The target is a DUF6894 domain-containing protein from Methylobacterium.

Target sequence: MARYFFDVHEAHSSIIDHEGVDCAEVSAVSEEALRALCEIAIDNPRKYLDQKLRIIVRDPGDEVVVTASLGLSLAWHAEDADARAA

Starting nanobody, numbered sequentially along the chain: DVQLVESGGGLVQPGGSLRLSCAASGFTFSSSSMGWFRQAPGKEREFIGAISGDGSRTFYAISEKGRFTISRDNSKNTLYLQMNSLRPEDTAVYYCAKLLNFLNRQVSSIFYWGQGTLVTVSS

Predicted complex (target, then binder):
């Protein structure tokens, strides 16, 4: 079991994880990163149409071991495409 | 707007039990991880535990293991903290928080807090 640090990065902001989370194995780290990406995005999905969300996971030695990212896309296929402009 | 309102605090004798509630509004409660924190007089705010949006995952600070239970009722948009075997050192203001994600336990990276409810454990 080792402690991993899950930094959250957006286009213009970052949250650096100083606390960390104990994980039994490295495979659990990638699953936790993916879950965290989805959880953040579900709160405000439209925010991630125009920017990527990244989680960078560091080990106790401050080495990056996993990078995971999420971005969303949306395309209208009707004459009302103007309604989605922003 | 995210709103969190804690209730259920009060005076309780050592060894007693108390259940705190946190009424949530302004966001999709059932998909959001939530946490409980507390701040004793003269101390920094500290993590108690967290629960995932669907309630399937919970995590507790080691110091609180076995005495406190976090639960939620997504049909009522309410978070709960059951506290048993209370001790004078549990005296604090208790806060619920909306977490960025289930792993988010760092006070400096939490932006949505309730106003707190005071729990006093004294004989």
């Amino acid at each position: 079991m080792a402690r991993y640090f899950f930094d959250v990065h957006e286009a213009h902001s970052s949250i650096i994880d100083h606390e960390g989370v104990d994980c039994a194995e490295v495979s659990a780290v990638s699953e936790e990163a993916l879950r965290a990406l989805c959880e953040i995005a579900i709160d405000n999905p439209r925010k991630y149409l125009d920017q990527k969300l990244r989680i960078i996971v560091r080990d106790p030695g401050d080495e990056v071991v996993v990078t995971a990212s999420l971005g969303l896309s949306l395309a209208w296929h009707a004459e009302d495409a103007d309604a989605r402009a922003a | 707007d995210v709103q969190l309102v804690e209730s259920g605090g009060g005076l309780v004798q050592p060894g007693g039990s108390l259940r705190l509630s946190c009424a949530a509004s302004g966001f999709t409660f059932s998909s959001s991880s939530m946490g409980w924190f507390r701040q004793a007089p003269g101390k920094e705010r500290e993590f108690i535990g967290a629960i995932s949006g669907d309630g399937s995952r919970t995590f507790y600070a080691i110091s609180e293991k076995g005495r406190f239970t976090i639960s939620r009722d997504n049909s009522k948009n309410t978070l709960y903290l059951q506290m048993n075997s209370l001790r004078p050192e549990d005296t604090a203001v208790y806060y619920c928080a909306k977490l960025l994600n289930f792993l988010n336990r760092q006070v400096s990276s939490i932006f949505y807090w309730g106003q707190g409810t005071l729990v006093t454990v004294s004989s």

All structures here are computed models, and the binding outcomes are predictions drawn from them, not measurements.

## Variant 1: S32K and S33R

Computationally, the binder carrying S32K and S33R in CDR1 binds far less favorably than the starting design. Binder Ser32 only grazes target Glu39 and Asp43, but Ser33 hydrogen-bonds to Glu39 through both backbone and side chain. Positive charges might seem to suit these acids, yet the variant finds no reliable pose, perhaps because long side chains cannot fit where the serines sit. The starting sequence remains the working design.

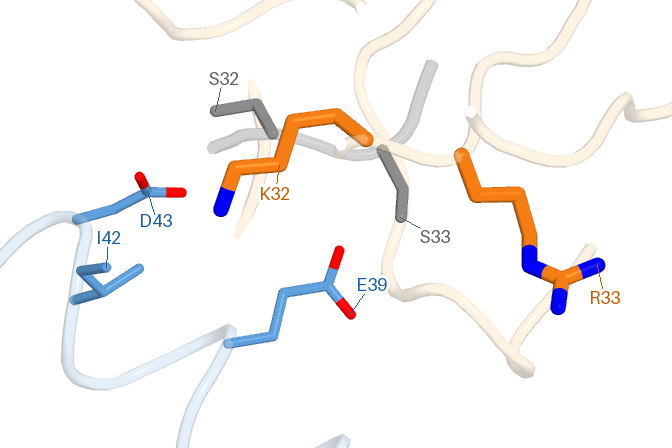
S32K and S33R beside target Glu39, Ile42 and Asp43, with old side chains gray, new ones orange and target residues blue. Throughout, dashed lines are the polar contacts of just the one model drawn; the description keeps to bonds found in a majority of the models.

## Variant 2: S33T and F102L

Predicted affinity falls sharply following S33T in CDR1 and F102L in CDR3. Both original residues make backbone hydrogen bonds to target Glu39, and the variant cannot be placed with confidence. Even conservative replacements may shift a backbone enough to spoil such bonds, though either mutation could be responsible.

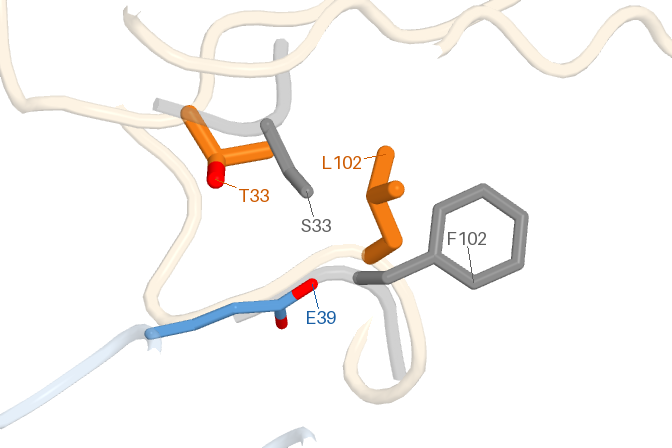
S33T and F102L with target Glu39.

## Variant 3: S109D and F111V

The CDR3 pair S109D and F111V is predicted to weaken binding. Binder Asp109 rests against target Ile15 as the serine did, while Val111 gives up the phenylalanine's faint contact with it. Binder Gln106 also loses its hydrogen bond to the backbone of target Glu19, suggesting that the disturbance spreads along the loop.

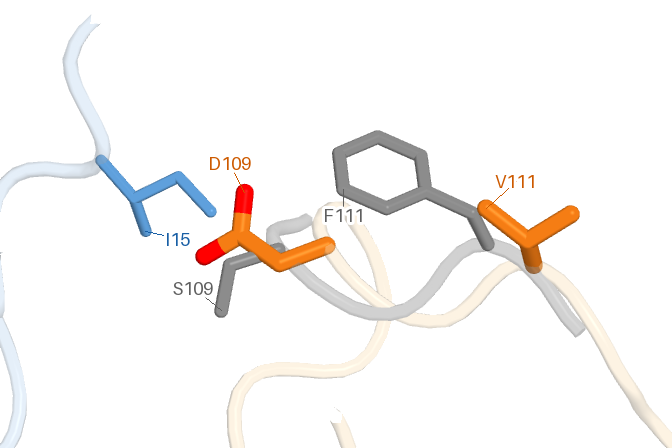
S109D and F111V with target Ile15.

## Variant 4: R57Y

The R57Y variant is judged far worse than the working design in modelled binding. Arg57, in CDR2, forms a salt bridge with target Glu32, despite lying near the positive target Arg35. With tyrosine, no convincing complex emerges, so the bridge appears to be worth more than any relief from repulsion.

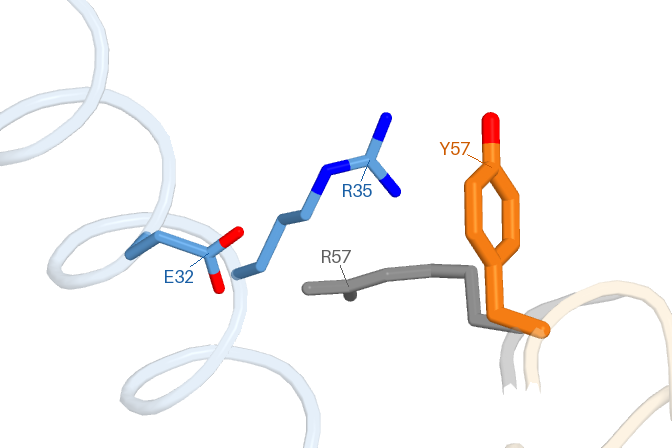
R57Y, laid onto the working design's pose, with target Glu32 and Arg35.

## Variant 5: Q106H

After Q106H in CDR3, the binder is expected to hold the target much more loosely. Binder Gln106 hydrogen-bonds to the backbone of target Ile16, His18 and Glu19 and lies against the latter two. The histidine variant has no dependable pose; a shorter, rigid ring probably cannot reproduce the amide's fit to this target loop.

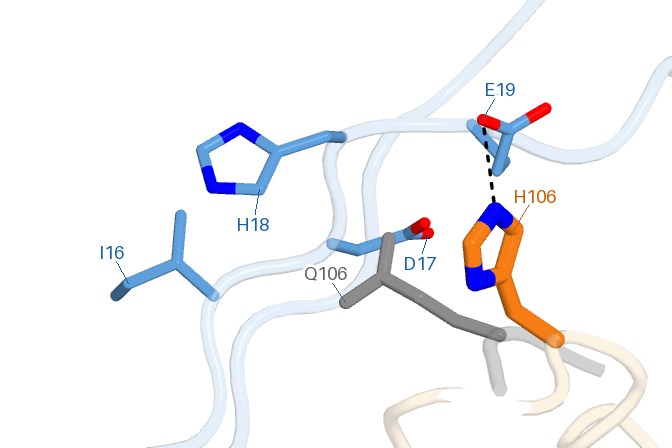
Q106H with target Ile16, Asp17, His18 and Glu19.

## Variant 6: S31L and L100M

For S31L in CDR1 with L100M in CDR3, the computed verdict is a more stable complex. Binder Ser31 only brushed target Glu39 and Ile42, whereas Leu31 packs against Ile42. Binder Met100 keeps the leucine's contact with target Ile40 and also reaches Val8 and Ile15. Both plausibly bury more hydrophobic surface, and their contributions cannot be separated. Both enter the working design.

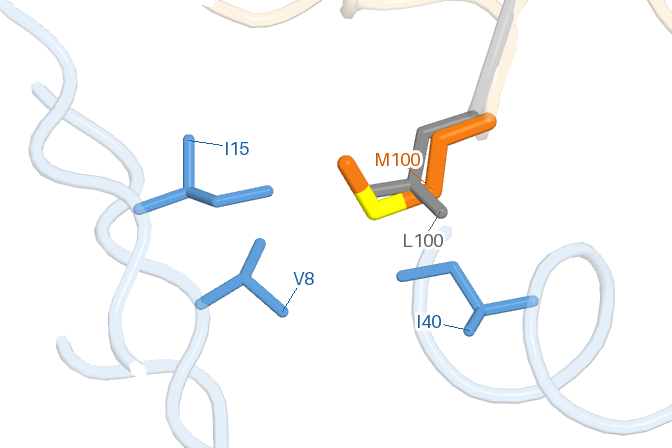
L100M with target Val8, Ile15 and Ile40.

## Variant 7: K98H

Computationally, the binder carrying K98H in CDR3 binds comparably to the working design. The lysine's salt bridge with target Asp43 gives way to a glancing contact, and binder Met100 leaves target Ile15. In apparent compensation, binder Asn104 hydrogen-bonds to the backbone of target Phe6, and binder Phe111 settles against Asp43. The mutation is not kept.

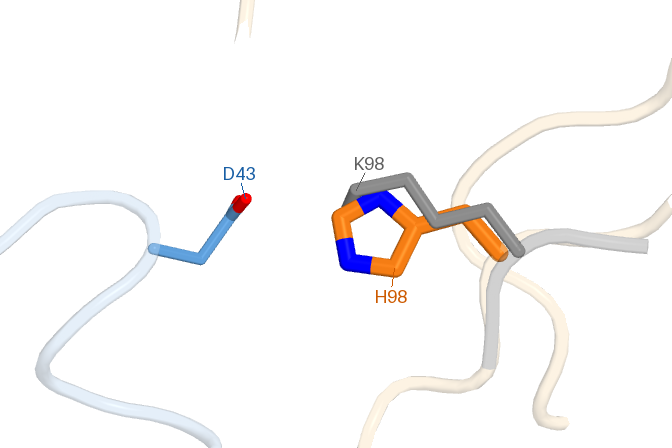
K98H with target Asp43.

## Variant 8: L31V and R57G

Following L31V and R57G, predicted affinity drops steeply. Binder Leu31 had covered target Ile42, and binder Arg57 had paired with target Glu32; now there is no trustworthy pose. Variant 4 makes the lost arginine the likelier cause, but this pair alone cannot establish that.

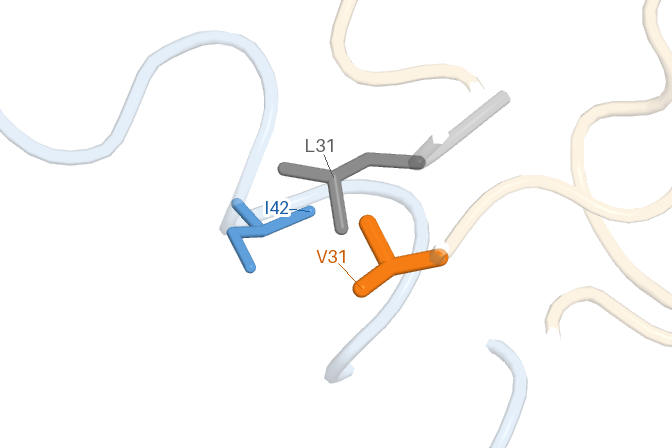
L31V with target Ile42.

## Variant 9: R57Y

R57Y, now alongside Leu31 and Met100, is predicted to weaken binding severely. Once again, removing the salt bridge to target Glu32 leaves the binder without a well-defined position. The added hydrophobic contacts elsewhere do not seem to make the arginine dispensable.

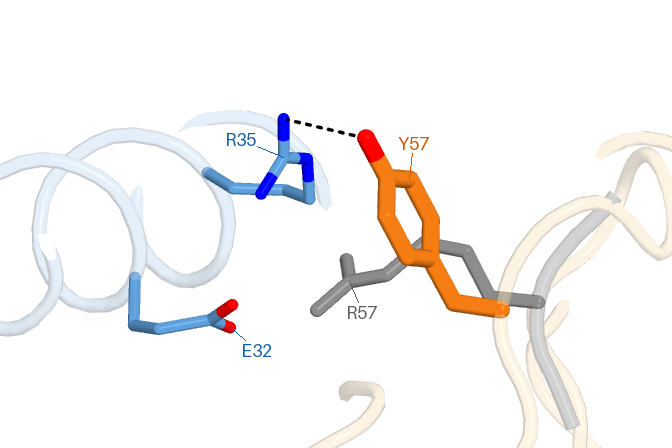
R57Y with target Glu32 and Arg35.

## Variant 10: M100L and S109D

Against the working design, modelled binding with M100L and S109D is judged much worse. Binder Leu100 touches target Ile40 but lacks methionine's reach to Val8 and Ile15. Binder Asp109 presses against Ile15, which the serine only skimmed. Lost packing and a charge against a nonpolar side chain could each be costly.

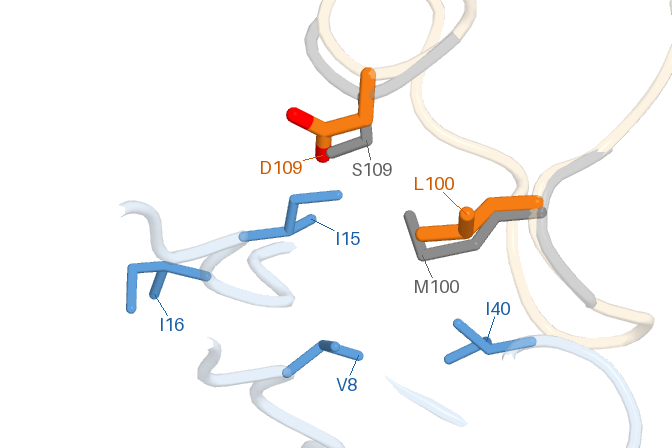
M100L and S109D with target Val8, Ile15, Ile16 and Ile40.

## Variant 11: K98R

After K98R, the binder's predicted grip is looser than the working design's. Arginine preserves the salt bridge with target Asp43, but binder Leu31 comes away from target Ile42. Accommodating the larger charged group may displace CDR1, so conserving a charge need not conserve the surrounding fit.

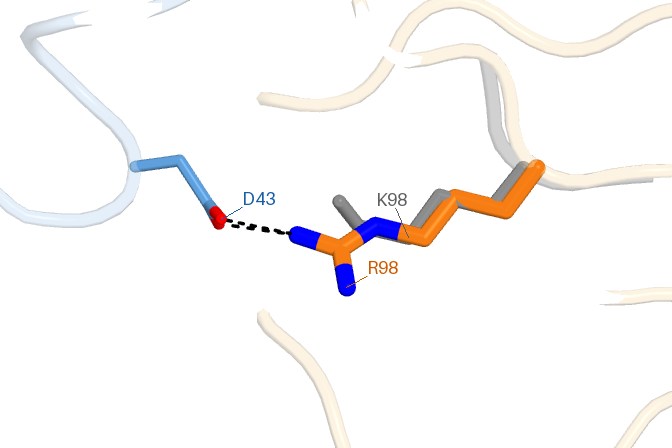
K98R with target Asp43.

## Variant 12: N101F

For N101F in CDR3, the computed effect on binding is strongly stabilizing. Binder Asn101 lay against Ala36 and Glu39 on the target helix. Phenylalanine keeps those contacts and adds helical Ile40 and the target strand residues Phe6 and Val8. The ring seems to fill a hydrophobic space between helix and strand, easily outweighing binder Met100's loss of contact with Ile40. N101F joins the working design.

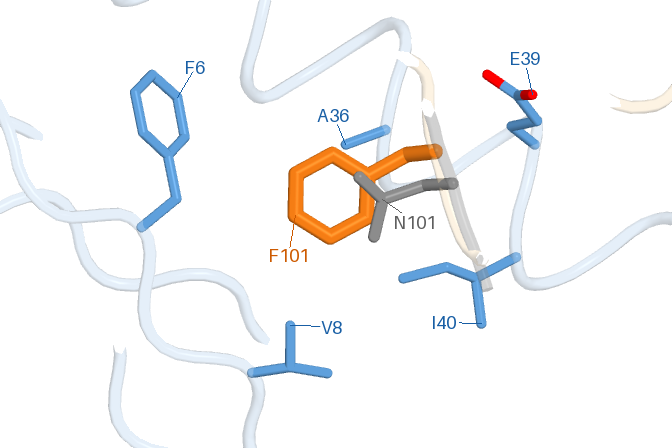
N101F with target Phe6, Val8, Ala36, Glu39 and Ile40.

## Variant 13: S32Y

In the model, the binder carrying S32Y binds far less favorably than the working design. Where serine made only marginal contact, tyrosine packs and hydrogen-bonds with target Asp43, and binder Phe59 and Ser109 gain contacts with target Val21 and Ile15, respectively. However, binder Ser33 loses its backbone hydrogen bond to target Glu39, and binder Phe111 leaves Ile15. The new contacts apparently come at the price of a better-seated interface.

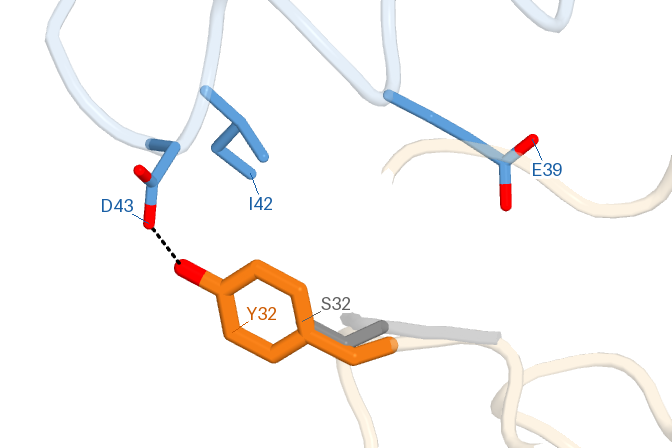
S32Y with target Glu39, Ile42 and Asp43.

## Variant 14: L31V

Predicted affinity is roughly maintained following L31V. Valine meets target Ile42 as leucine does, so a smaller aliphatic side chain appears sufficient. This points further toward R57G as the problem in variant 8, although the background differs. The working design keeps Leu31.

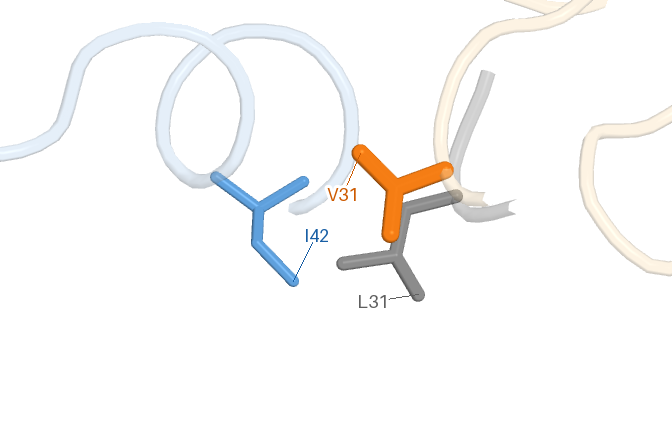
L31V with target Ile42.

## Variant 15: S33H and F101E

Together, S33H and F101E are predicted to weaken binding greatly. They replace the serine that bonds to target Glu39 and the ring that spans helix and strand, and no credible pose results. Histidine may crowd its site, while glutamate would bring negative charge into a nonpolar patch beside Glu39. Either could suffice.

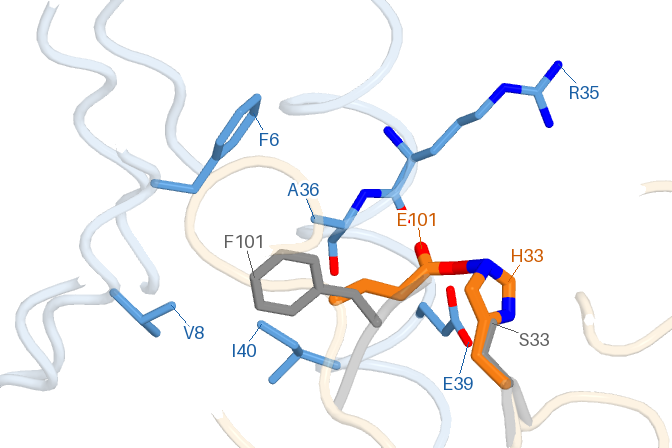
S33H and F101E, laid onto the working design's pose, with target Phe6, Val8, Arg35, Ala36, Glu39 and Ile40.

## Variant 16: F101L

The F101L variant is judged far worse in predicted binding. Phenylalanine reached from target Ala36, Glu39 and Ile40 across to Phe6 and Val8, but with leucine the binder's placement is uncertain. Hydrophobicity alone seems insufficient, and the ring's size or flatness probably matters.

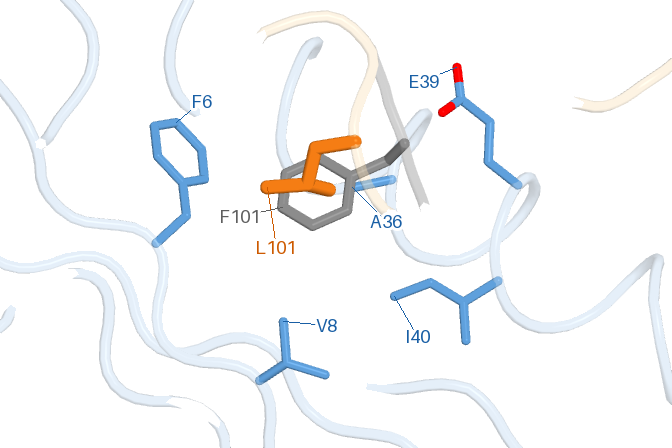
F101L with target Phe6, Val8, Ala36, Glu39 and Ile40.

## Variant 17: T28L and F101N

After T28L and F101N, the binder is expected to hold on much more weakly. CDR1 position 28 makes no lasting target contact with either side chain. Binder Asn101 retains only target Ala36 and Glu39; binder Met100 regains target Ile40, and binder Phe111 loses target Ile15. Since this reverses variant 12, removing the ring is the likely cause.

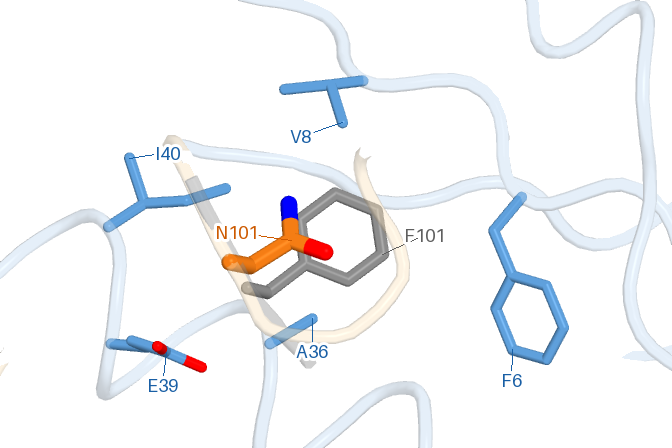
F101N with target Phe6, Val8, Ala36, Glu39 and Ile40.

## Variant 18: Q106R

For Q106R, the computed verdict is a heavily destabilized complex. Arginine still lies against target Glu19 but loses the packing with His18 and all of glutamine's hydrogen bonds to the loop backbone. As with histidine, having hydrogen-bond donors seems of little use without the geometry to place them.

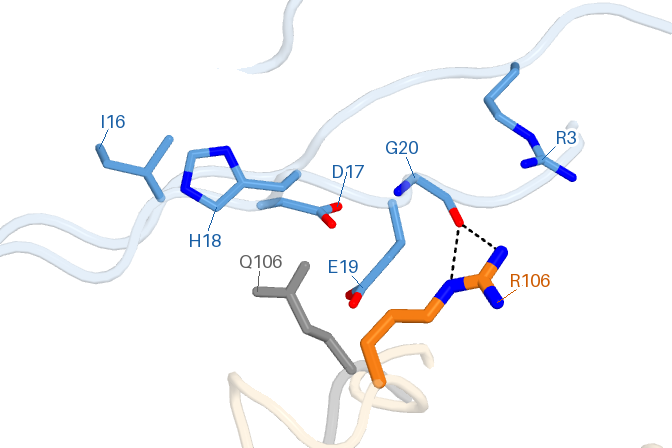
Q106R with target Arg3 and the stretch from Ile16 to Gly20.

## Variant 19: F101I

Computationally, the binder carrying F101I binds much less favorably than the working design. Isoleucine contacts target Ala36, Glu39 and Ile40 but misses Phe6 and Val8, and binder Ser33 loses its backbone bond to Glu39. New contacts from binder Met100 to Ile40 and binder Arg105 to target Glu19 do not compensate. Reaching the strand again appears important.

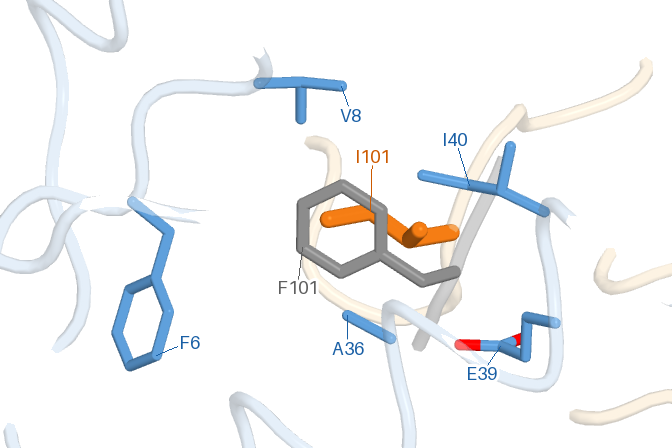
F101I with target Phe6, Val8, Ala36, Glu39 and Ile40.

## The final design

The best design is variant 12, carrying S31L, L100M and N101F. It is predicted to bind far better than the starting nanobody, and its interface is modelled with confidence.

Final sequence: DVQLVESGGGLVQPGGSLRLSCAASGFTFSLSSMGWFRQAPGKEREFIGAISGDGSRTFYAISEKGRFTISRDNSKNTLYLQMNSLRPEDTAVYYCAKLMFFLNRQVSSIFYWGQGTLVTVSS

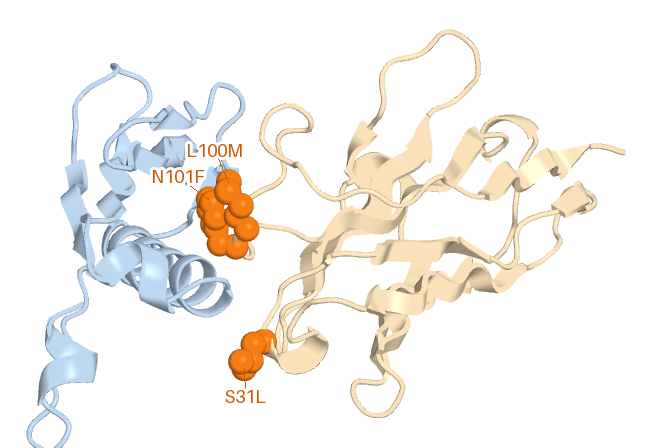
The final complex, with the target pale blue, the binder pale orange and side chains that differ from the start as orange spheres.

## What this target wants

The predictions favor hydrophobic packing across the target's helix and strands, surrounded by precisely placed polar contacts. The clearest preference is phenylalanine at binder position 101, linking target Phe6 and Val8 to Ala36, Glu39 and Ile40; leucine, isoleucine and asparagine all fall well short. Beside it, binder Met100 covers target Ile15, and leucine or valine at binder position 31 covers target Ile42, though the gain from these positions was seen only jointly. Binder Phe111 also meets Ile15, while binder Leu103, never varied, contacts target Phe6, Val21 and Glu32.

Among the binder's polar residues, the models favor Arg57 against target Glu32 and Gln106 against the backbone of target Ile16, His18 and Glu19. They also support keeping binder Ser33 and Phe102 bonded to target Glu39, although neither was mutated alone. Binder Lys98 suits target Asp43, with histidine tolerated and arginine less favorable.

The predictions argue against bulk at binder positions 32 and 33, replacing Arg57 or Gln106, and shrinking Phe101. Aspartate at binder position 109 is also suspect, though it was tested only in pairs. Extra contacts appear most useful when they leave the hydrogen bonds to target Glu39 and the Ile16–Glu19 loop intact.